Interviewer: The target is bacterial uL30, a protein of the large ribosomal subunit, and the site is a mostly helical patch on its surface.

The target sequence is: MAAQGAKVGRQTRDNGQRTMDGERRVRITLVKSPIGYSQRQKATVRALGLRRLHDTVEQVDTPALRGMIQKVSHLVLVEEVP

The starting antibody Fv is: VH: EVQLVQSGAEVKKPGESLKISCQAFGYTSTYNPIEWIRQMPGQGLEWIGLIIPAIDFTNYNENFKGQATLSADKSSSTAYLQWSSLKASDTAMYFCAREDLTPPPLFALDYWGQGTMVTVSS VL: DVVMTQTPLSLPVTPGEPASISCTSGQSVLNSHLGQTLHWYLQKPGQSPKLLIYKASNRFSGVPDRFSGSGSGTDFTLKISRVEAEDVGVYFCSQELDDPITFGQGTKLEIK

Folding the sequences together gives this model.
């Protein structure tokens, strides 16, 4: 379950680089309808992989994903997957 | 270092089309929005639209719907702005910029391309 | 669209003196999840804009501490405590709460 090359390998952080088995995942559930919210928020919900109210997805926990979650934190429930 | 590199300046005639590229270096995420902004000579900044390459999501300033088309090639980390049927009033510097999502996210345009000057004259 | 209004539009300054630029939005740019979605950019002559201040008051990496931002809701201020020659350019505020992203008209800072 390696994340695909979202990363160029030029700089690192404490996110360091795990290649295969250390990837953390989060479970994200759409708990509030994005209808009536901004186009950017709707786009972020779709980019997370959520199409319908109560959809749940698992995604690799990456910095960009966490940024997207923050944009729509009022619409989603996030659970860390052990 | 994050860098956005745009294609070179273009001189066009009214009615011609335009395609500007914006290639990203220094990061590989396809979830960062790439925003497009133009600046007419001696004037301020005007938002054209955005693309989220990961899902090919686009949103446009209503003023440019039907004229501007945004696309991306994820394999080359390149976003494109296409403009159909140019008018003299489309003479401007065209910029791409990235929205930062890295936690703690700035949600601001932290890196901009160098700009592509487009001159439309008869 | 959220209208962003900057004053002054032209700002001649003697080196070493302070400068202040006001930005007013037509509606609040506070987002309960994102904070103050008000940013400042500097476009030096012949260059593209560069991020200066994000979320009203936070300096972007590499920005000198003589730059500071303040304000909330609809009224925002960028201050330069001691203007240097390298600070010449056009300063833009922007709201990035929602699409379309909108910018102030710009404030051209010049050395006098």
């Amino acid at each position: 379950m390696a994340a695909q090359g979202a990363k160029v390998g030029r700089q690192t952080r404490d996110n360091g680089q795990r290649t295969m088995d250390g990837e953390r995942r989060v479970r994200i559930t759409l708990v509030k309808s994005p209808i009536g919210y901004s186009q950017r928020q709707k786009a972020t919900v779709r980019a997370l992989g959520l199409r319908r109210l109560h959809d749940t997805v698992e995604q690799v926990d990456t910095p960009a994903l966490r940024g997207m979650i923050q944009k729509v934190s009022h619409l989603v429930l996030v659970e860390e997957v052990p | 270092e994050v860098q956005l590199v745009q294609s070179g300046a273009e001189v066009k005639k009214p009615g011609e089309s335009l395609k500007i590229s914006c290639q990203a270096f220094g990061y590989t995420s396809t979830y960062n929005p790439i925003e497009w902004i133009r600046q007419m000579p001696g004037q301020g900044l005007e938002w054209i639209g955005l693309i989220i390459p990961a899902i090919d999501f686009t949103n446009y300033n209503e003023n440019f719907k039907g004229q501007a088309t945004l696309s991306a090639d994820k394999s080359s980390s390149t976003a494109y702005l296409q403009w159909s049927s140019l008018k003299a009033s489309d003479t401007a510097m065209y910029f791409c910029a990235r929205e930062d999502l890295t936690p703690p996210p700035l949600f601001a345009l932290d890196y901009w391309g160098q700009g592509t000057m487009v001159t439309v004259s008869s | 669209d959220v209208v962003m209004t900057q004053t002054p539009l032209s700002l001649p300054v003697t080196p070493g003196e302070p400068a202040s630029i006001s930005c007013t939005s037509g509606q609040s740019v506070l987002n309960s999840h994102l904070g103050q979605t008000l940013h400042w950019y500097l476009q030096k002559p012949g260059q593209s804009p560069k991020l200066l201040i994000y979320k009203a008051s936070n300096r972007f990496s590499g920005v000198p501490d003589r730059f500071s931002g303040s304000g909330s809701g609809t009224d925002f201020t960028l201050k330069i405590s001691r203007v240097e020659a390298e600070d010449v350019g056009v300063y833009f505020c922007s709201q990035e709460l929602d699409d379309p992203i909108t910018f102030g008209q710009g404030t051209k800072l010049e050395i006098k």

Designer: All structures and mutation effects here are computed, not measured. HC and LC mark the binder's heavy and light chains, each numbered sequentially; unprefixed residues belong to the target.

Interviewer: Take HC T28Y+N59E+E99W. HC E99 forms salt bridges with R40 and K71, while the other two make no steady contact. Could this weaken the interaction?

Designer: Yes, it is predicted to weaken it greatly. No reliable pose emerges. Losing the acid is a plausible cause, though this variant doesn't isolate it.

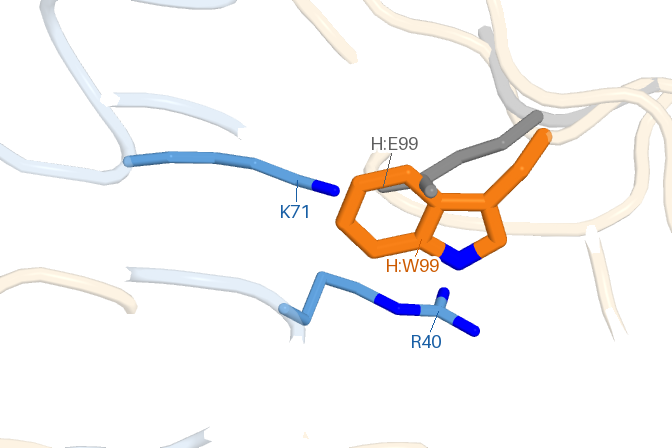
HC E99W is overlaid on the earlier pose near R40 and K71, with the old side chain gray, the new orange and target residues blue. Only one of the repeated predictions is pictured each time, with dashes for its possible hydrogen bonds; the text follows the consensus of the predictions, so the two can differ.

Interviewer: HC Y31 rests against M68. Is HC Y31P neutral for binding?

Designer: No, it is predicted to be detrimental. The pose becomes uncertain. Proline removes the aromatic ring and constrains the backbone, and either could matter.

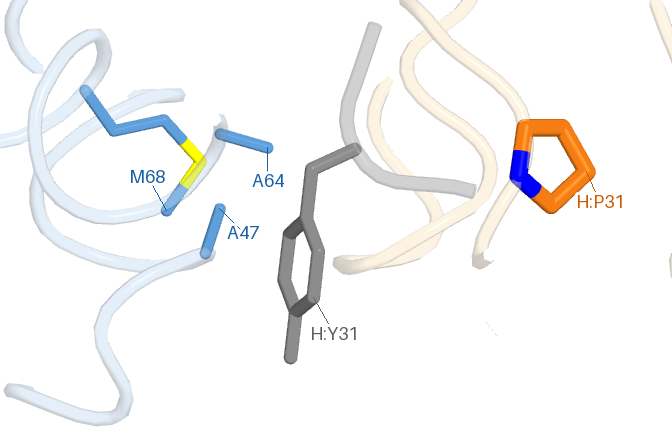
HC Y31P is overlaid on the earlier pose near A47, A64 and M68.

Interviewer: In which direction does HC E99L alone push binding, given that glutamate's bridges to R40 and K71?

Designer: Steeply downward in the prediction, with no dependable pose. Leucine cannot pair with either positive charge, which suggests the acid matters.

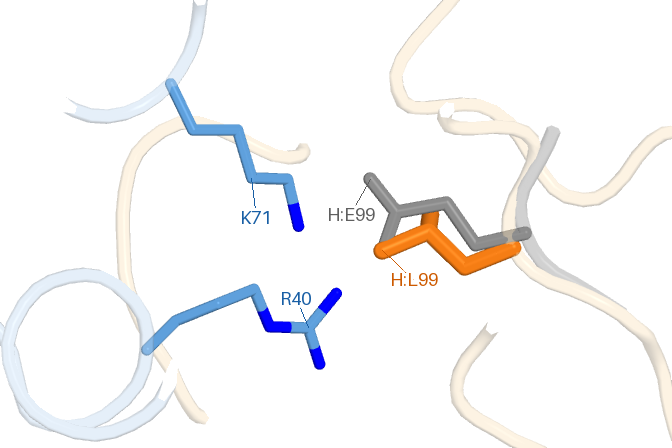
HC E99L is overlaid on the earlier pose beside R40 and K71.

Interviewer: In CDR-H3, HC L101 touches A64, G67 and M68; HC P103 touches P63 and R66; and HC P105 touches G67 and Q70. Claim: HC L101T+P103I+P105L binds better than the incumbent, our best design so far. Agree or disagree?

Designer: Disagree; predicted binding is far worse, and the placement is unclear. Replacing two prolines and a leucine may spoil the loop's fit against the helix.

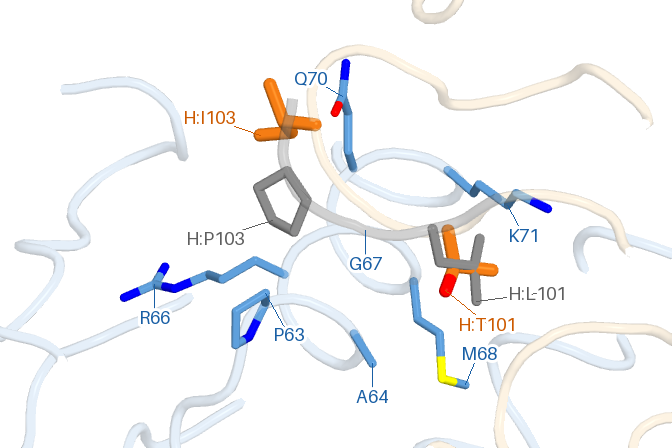
HC L101T and HC P103I appear with P63, A64, R66, G67 and M68.

Interviewer: HC T28, in CDR-H1, has no steady partner. Would HC T28S compromise the hold?

Designer: Unlikely; the modelled hold stays about the same, so the incumbent remains. Serine finds no partner either, so the lost methyl probably matters little.

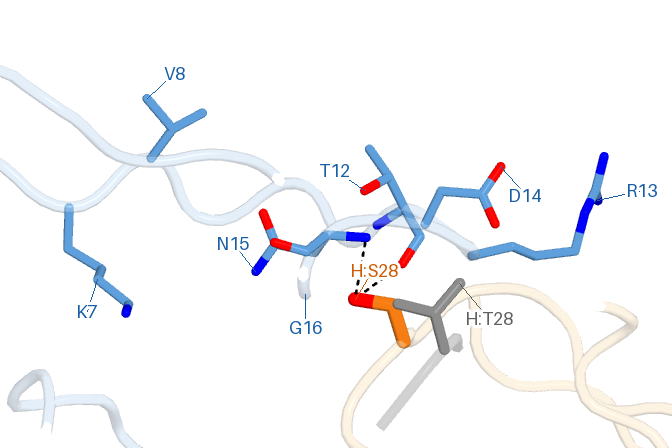
HC T28S appears with K7, V8 and T12 through G16.

Interviewer: HC L50, in CDR-H2, only grazes R40. Would HC T28W+L50E tighten or loosen the grip?

Designer: Neither, by the prediction, so it isn't kept. HC E50 gains a salt bridge to R40 and the pose shifts: HC Y31 trades M68 for T62 and A64, and HC F57 reaches A47. HC W28 has no steady contact. Another acid may add little, since the incumbent already meets R40 with HC E35, HC E99 and LC D99.

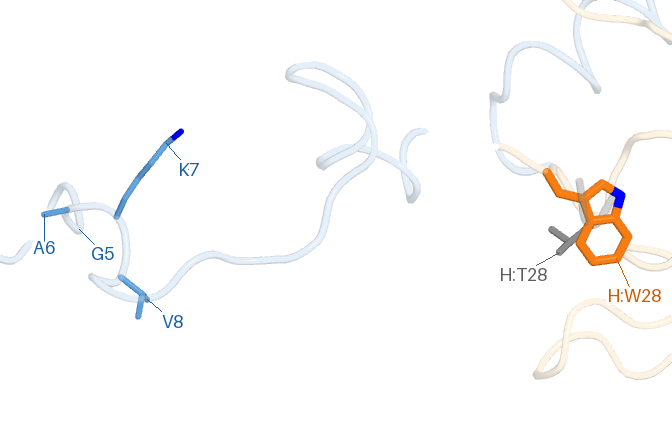
HC T28W appears with G5, A6, K7 and V8.

Interviewer: HC T28V+P33A+L101F changes two residues without steady contacts and the leucine against A64, G67 and M68. Could it weaken the interaction?

Designer: Yes, a large loss is expected. No pose is convincing. Phenylalanine may be too bulky against the helix, though losing the proline could also reshape CDR-H1.

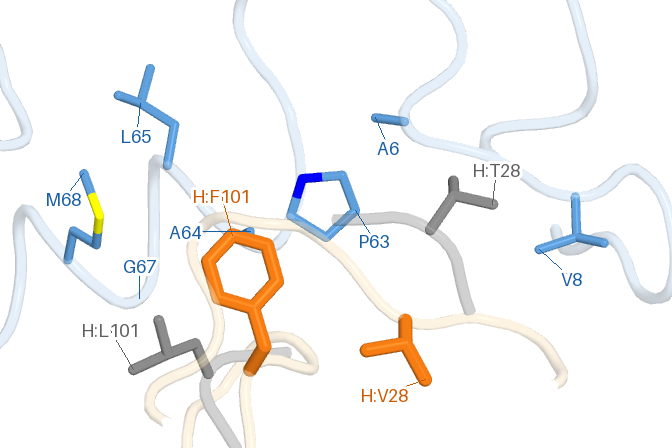
HC L101F and HC T28V are overlaid on the earlier pose with A6, V8, A64, G67 and M68.

Interviewer: HC S29 brushes A64, HC Y31 meets M68, and HC P103 meets P63 and R66. Is HC S29F+Y31K+P103L neutral?

Designer: No, it is predicted to be very detrimental. Without a trustworthy pose, I can only suspect the loss of tyrosine and proline packing.

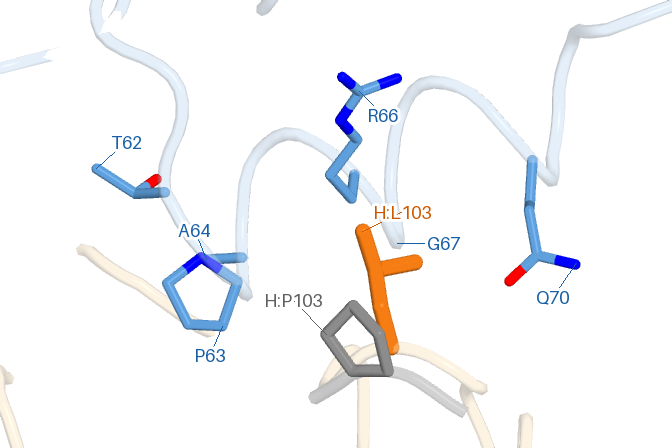
HC P103L is overlaid on the earlier pose near P63, R66 and G67.

Interviewer: In CDR-L3, LC D98 touches S38 and LC D99 pairs with R40. Which way does binding go with LC D98Q+D99T plus HC Y31T, at the M68 contact?

Designer: Far downward, as computed, and the pose is unresolved. An aromatic ring and a salt-bridging acid disappear together, so either chain could be responsible.

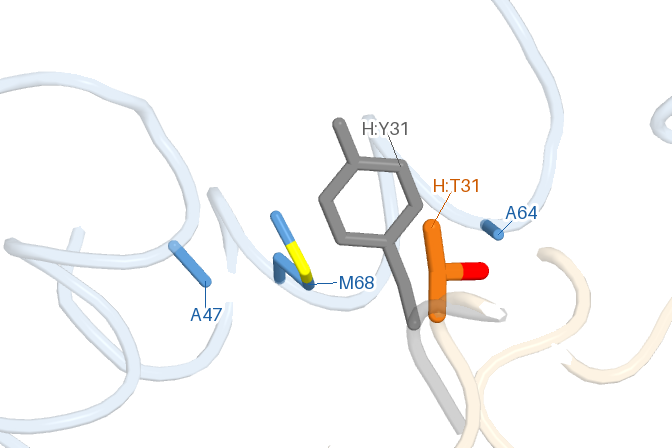
HC Y31T is overlaid on the earlier pose near A47, A64 and M68.

Interviewer: LC H33 hydrogen-bonds to S73 and H74, while HC P103 lies against P63 and R66. Claim: HC P103Y + LC H33K beats the incumbent. Agree?

Designer: Disagree; expected binding is much worse, with no settled pose. Lysine may not reproduce histidine's hydrogen bonds, and tyrosine may distort CDR-H3.

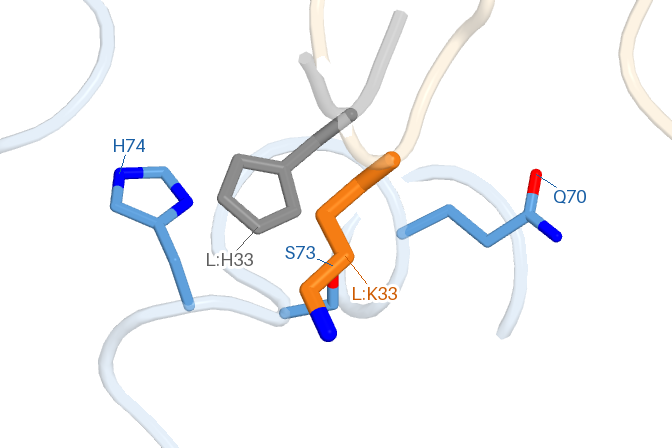
LC H33K appears with Q70, S73 and H74.

Interviewer: HC F57 touches A43, and HC L101 covers A64, G67 and M68. Would HC F57Y+L101I compromise the hold?

Designer: Unlikely; the predicted hold tightens, making this the incumbent. HC Y57 adds R46, HC I101 keeps A64, and the G67 contact passes from HC P105 to HC P103. Reaching R46 may help, but neither mutation is tested alone.

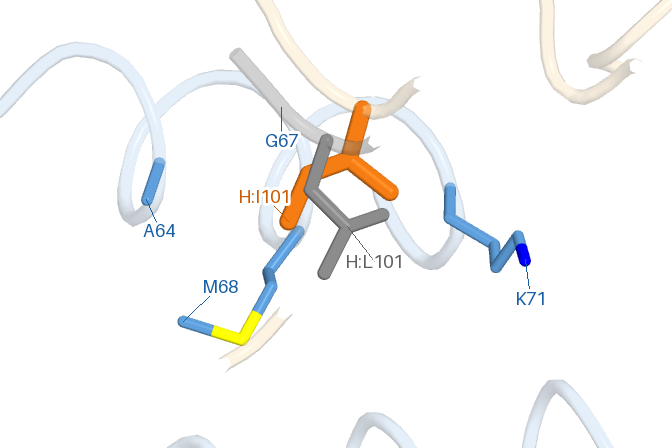
HC L101I appears with A64, G67, M68 and K71.

Interviewer: Back at the glutamate bridging R40 and K71, would HC E99R tighten or loosen the grip?

Designer: Loosen it greatly, in the prediction. The pose is different, with HC R99 against K7, another positive residue. Together with the leucine and tryptophan variants, this suggests the position needs negative charge.

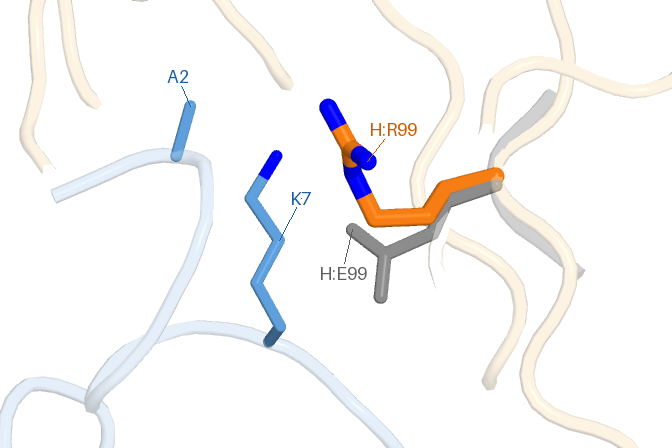
HC E99R appears near A2 and K7, with the old binder overlaid on the new pose.

Interviewer: In the incumbent, HC L50 and LC I101 lean on R40, and HC P103 on P63, R66 and G67. Could HC L50S+P103G + LC I101T weaken the interaction?

Designer: Yes, severely, as modelled. HC S50 loses R40 and HC G103 only skims P63. LC T101 hydrogen-bonds to R40 and LC H33 to H74, while HC T102 reaches P63 and A64. These gains apparently cannot offset lost packing and a more flexible loop.

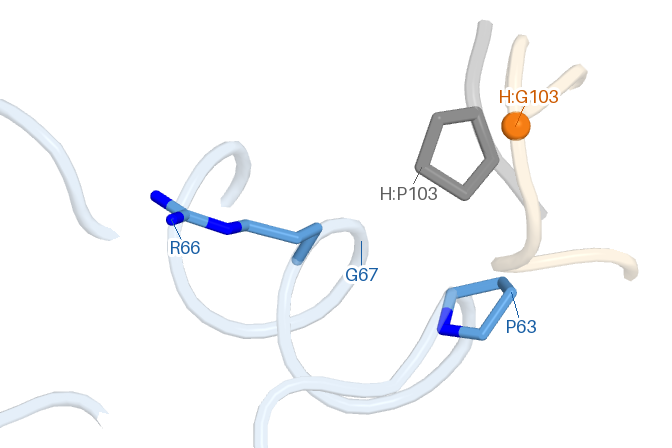
HC P103G appears with P63, R66 and G67.

Interviewer: HC I55, in CDR-H2, touches R46 and A47. Is HC I55L neutral?

Designer: No, it is predicted to be beneficial, and it is carried forward. HC L55 meets A47, L48 and M68 in a shifted pose. HC Y31 leaves A47, hydrogen-bonds to Q59 and touches L65; HC I52 gains M68, and LC D98 loses S38. Branching farther from the backbone probably suits this hydrophobic patch.

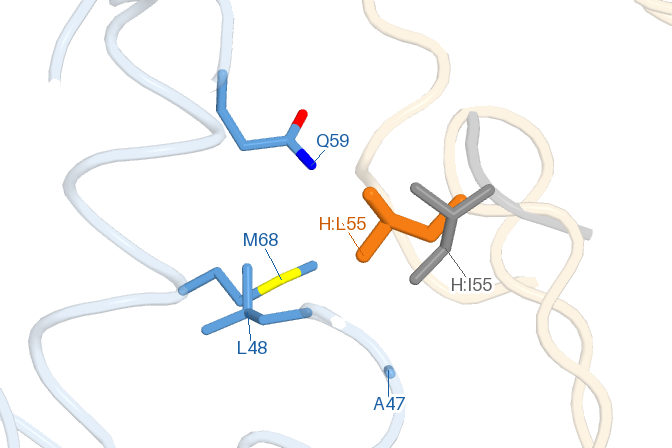
HC I55L appears with A47, L48, Q59 and M68, with the old binder overlaid on the new pose.

Interviewer: HC N32 grazes A64; HC Y57 touches A43, R46 and A47; and HC I101 now touches A64 and M68. In which direction does HC N32H+Y57F+I101L, which includes two reversions, push binding?

Designer: Upward in the prediction, giving a new incumbent. HC H32 settles against A64, HC F57 keeps the same partners, and HC L101 adds G67. HC P105 takes G67 back from HC P103, and the LC L97 backbone hydrogen-bonds to S38. Histidine's ring may improve packing, but the reversions could also contribute in this setting.

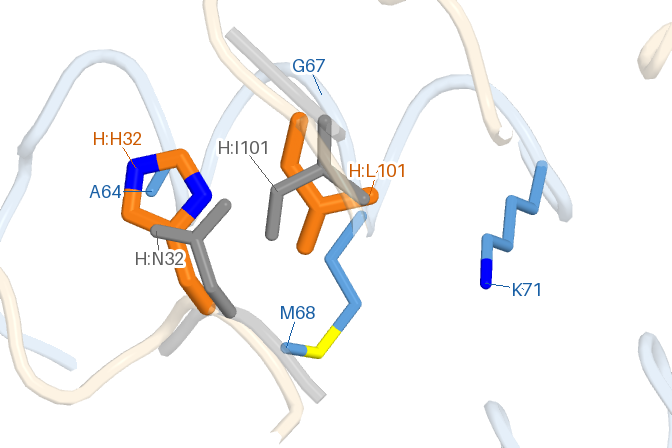
HC I101L and HC N32H appear with A64, G67, M68 and K71.

Interviewer: HC L101 again covers A64, G67 and M68, and LC L34 touches K71. Claim: HC L101Y + LC L34Y binds better than the incumbent. Agree or disagree?

Designer: Disagree; computed binding is far worse. Both tyrosines touch K71, but HC Y101 loses A64. Hydrogen bonds from LC N31 to Q41 and between the LC L97 and R40 backbones vanish. As with phenylalanine, a ring at HC 101 may crowd the helix, though neither variant isolates that.

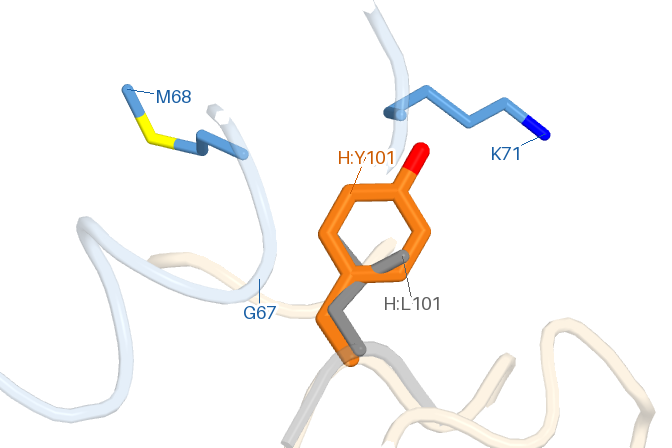
HC L101Y appears with G67, M68 and K71, with the old binder overlaid on the new pose.

Interviewer: Which design is best overall?

Designer: The one with the net mutations HC N32H+I55L. It is predicted to bind far better than the start, with a confidently modelled interface.

Its sequence is: VH: EVQLVQSGAEVKKPGESLKISCQAFGYTSTYHPIEWIRQMPGQGLEWIGLIIPALDFTNYNENFKGQATLSADKSSSTAYLQWSSLKASDTAMYFCAREDLTPPPLFALDYWGQGTMVTVSS VL: DVVMTQTPLSLPVTPGEPASISCTSGQSVLNSHLGQTLHWYLQKPGQSPKLLIYKASNRFSGVPDRFSGSGSGTDFTLKISRVEAEDVGVYFCSQELDDPITFGQGTKLEIK

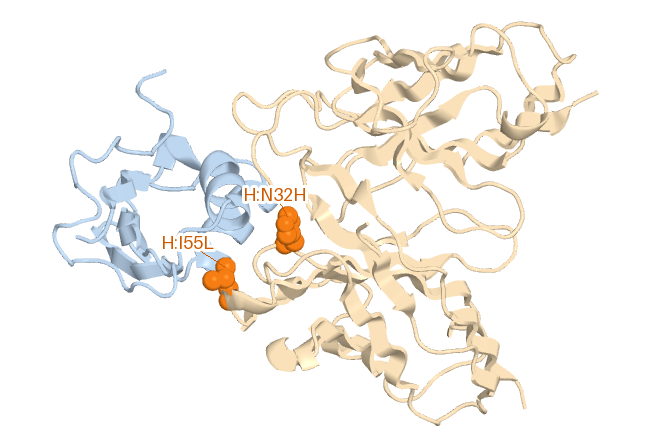
The final complex shows the target in pale blue, the binder in pale orange and side chains that differ from the start as orange spheres.

Interviewer: What does this target want from a binder?

Designer: The predictions favor acids facing its basic residues: most clearly HC E99 at R40 and K71, with HC E35 and LC D99 also meeting R40. They favor leucine at HC 55 against A47, L48 and M68, and an aliphatic side chain, leucine or isoleucine, at HC 101 by A64.

Rings surround that core: HC Y31 reaching from Q59 to M68, HC H32 on A64, phenylalanine or tyrosine at HC 57 by A43 and R46, and LC H33 at H74. HC P103 and HC P105 lie along the helix.

The predictions argue against removing or reversing the HC E99 charge and against proline at HC 31. Less certainly, because the mutations come in groups, they disfavor other replacements of HC Y31, aromatics at HC 101 and the loss of those CDR-H3 prolines.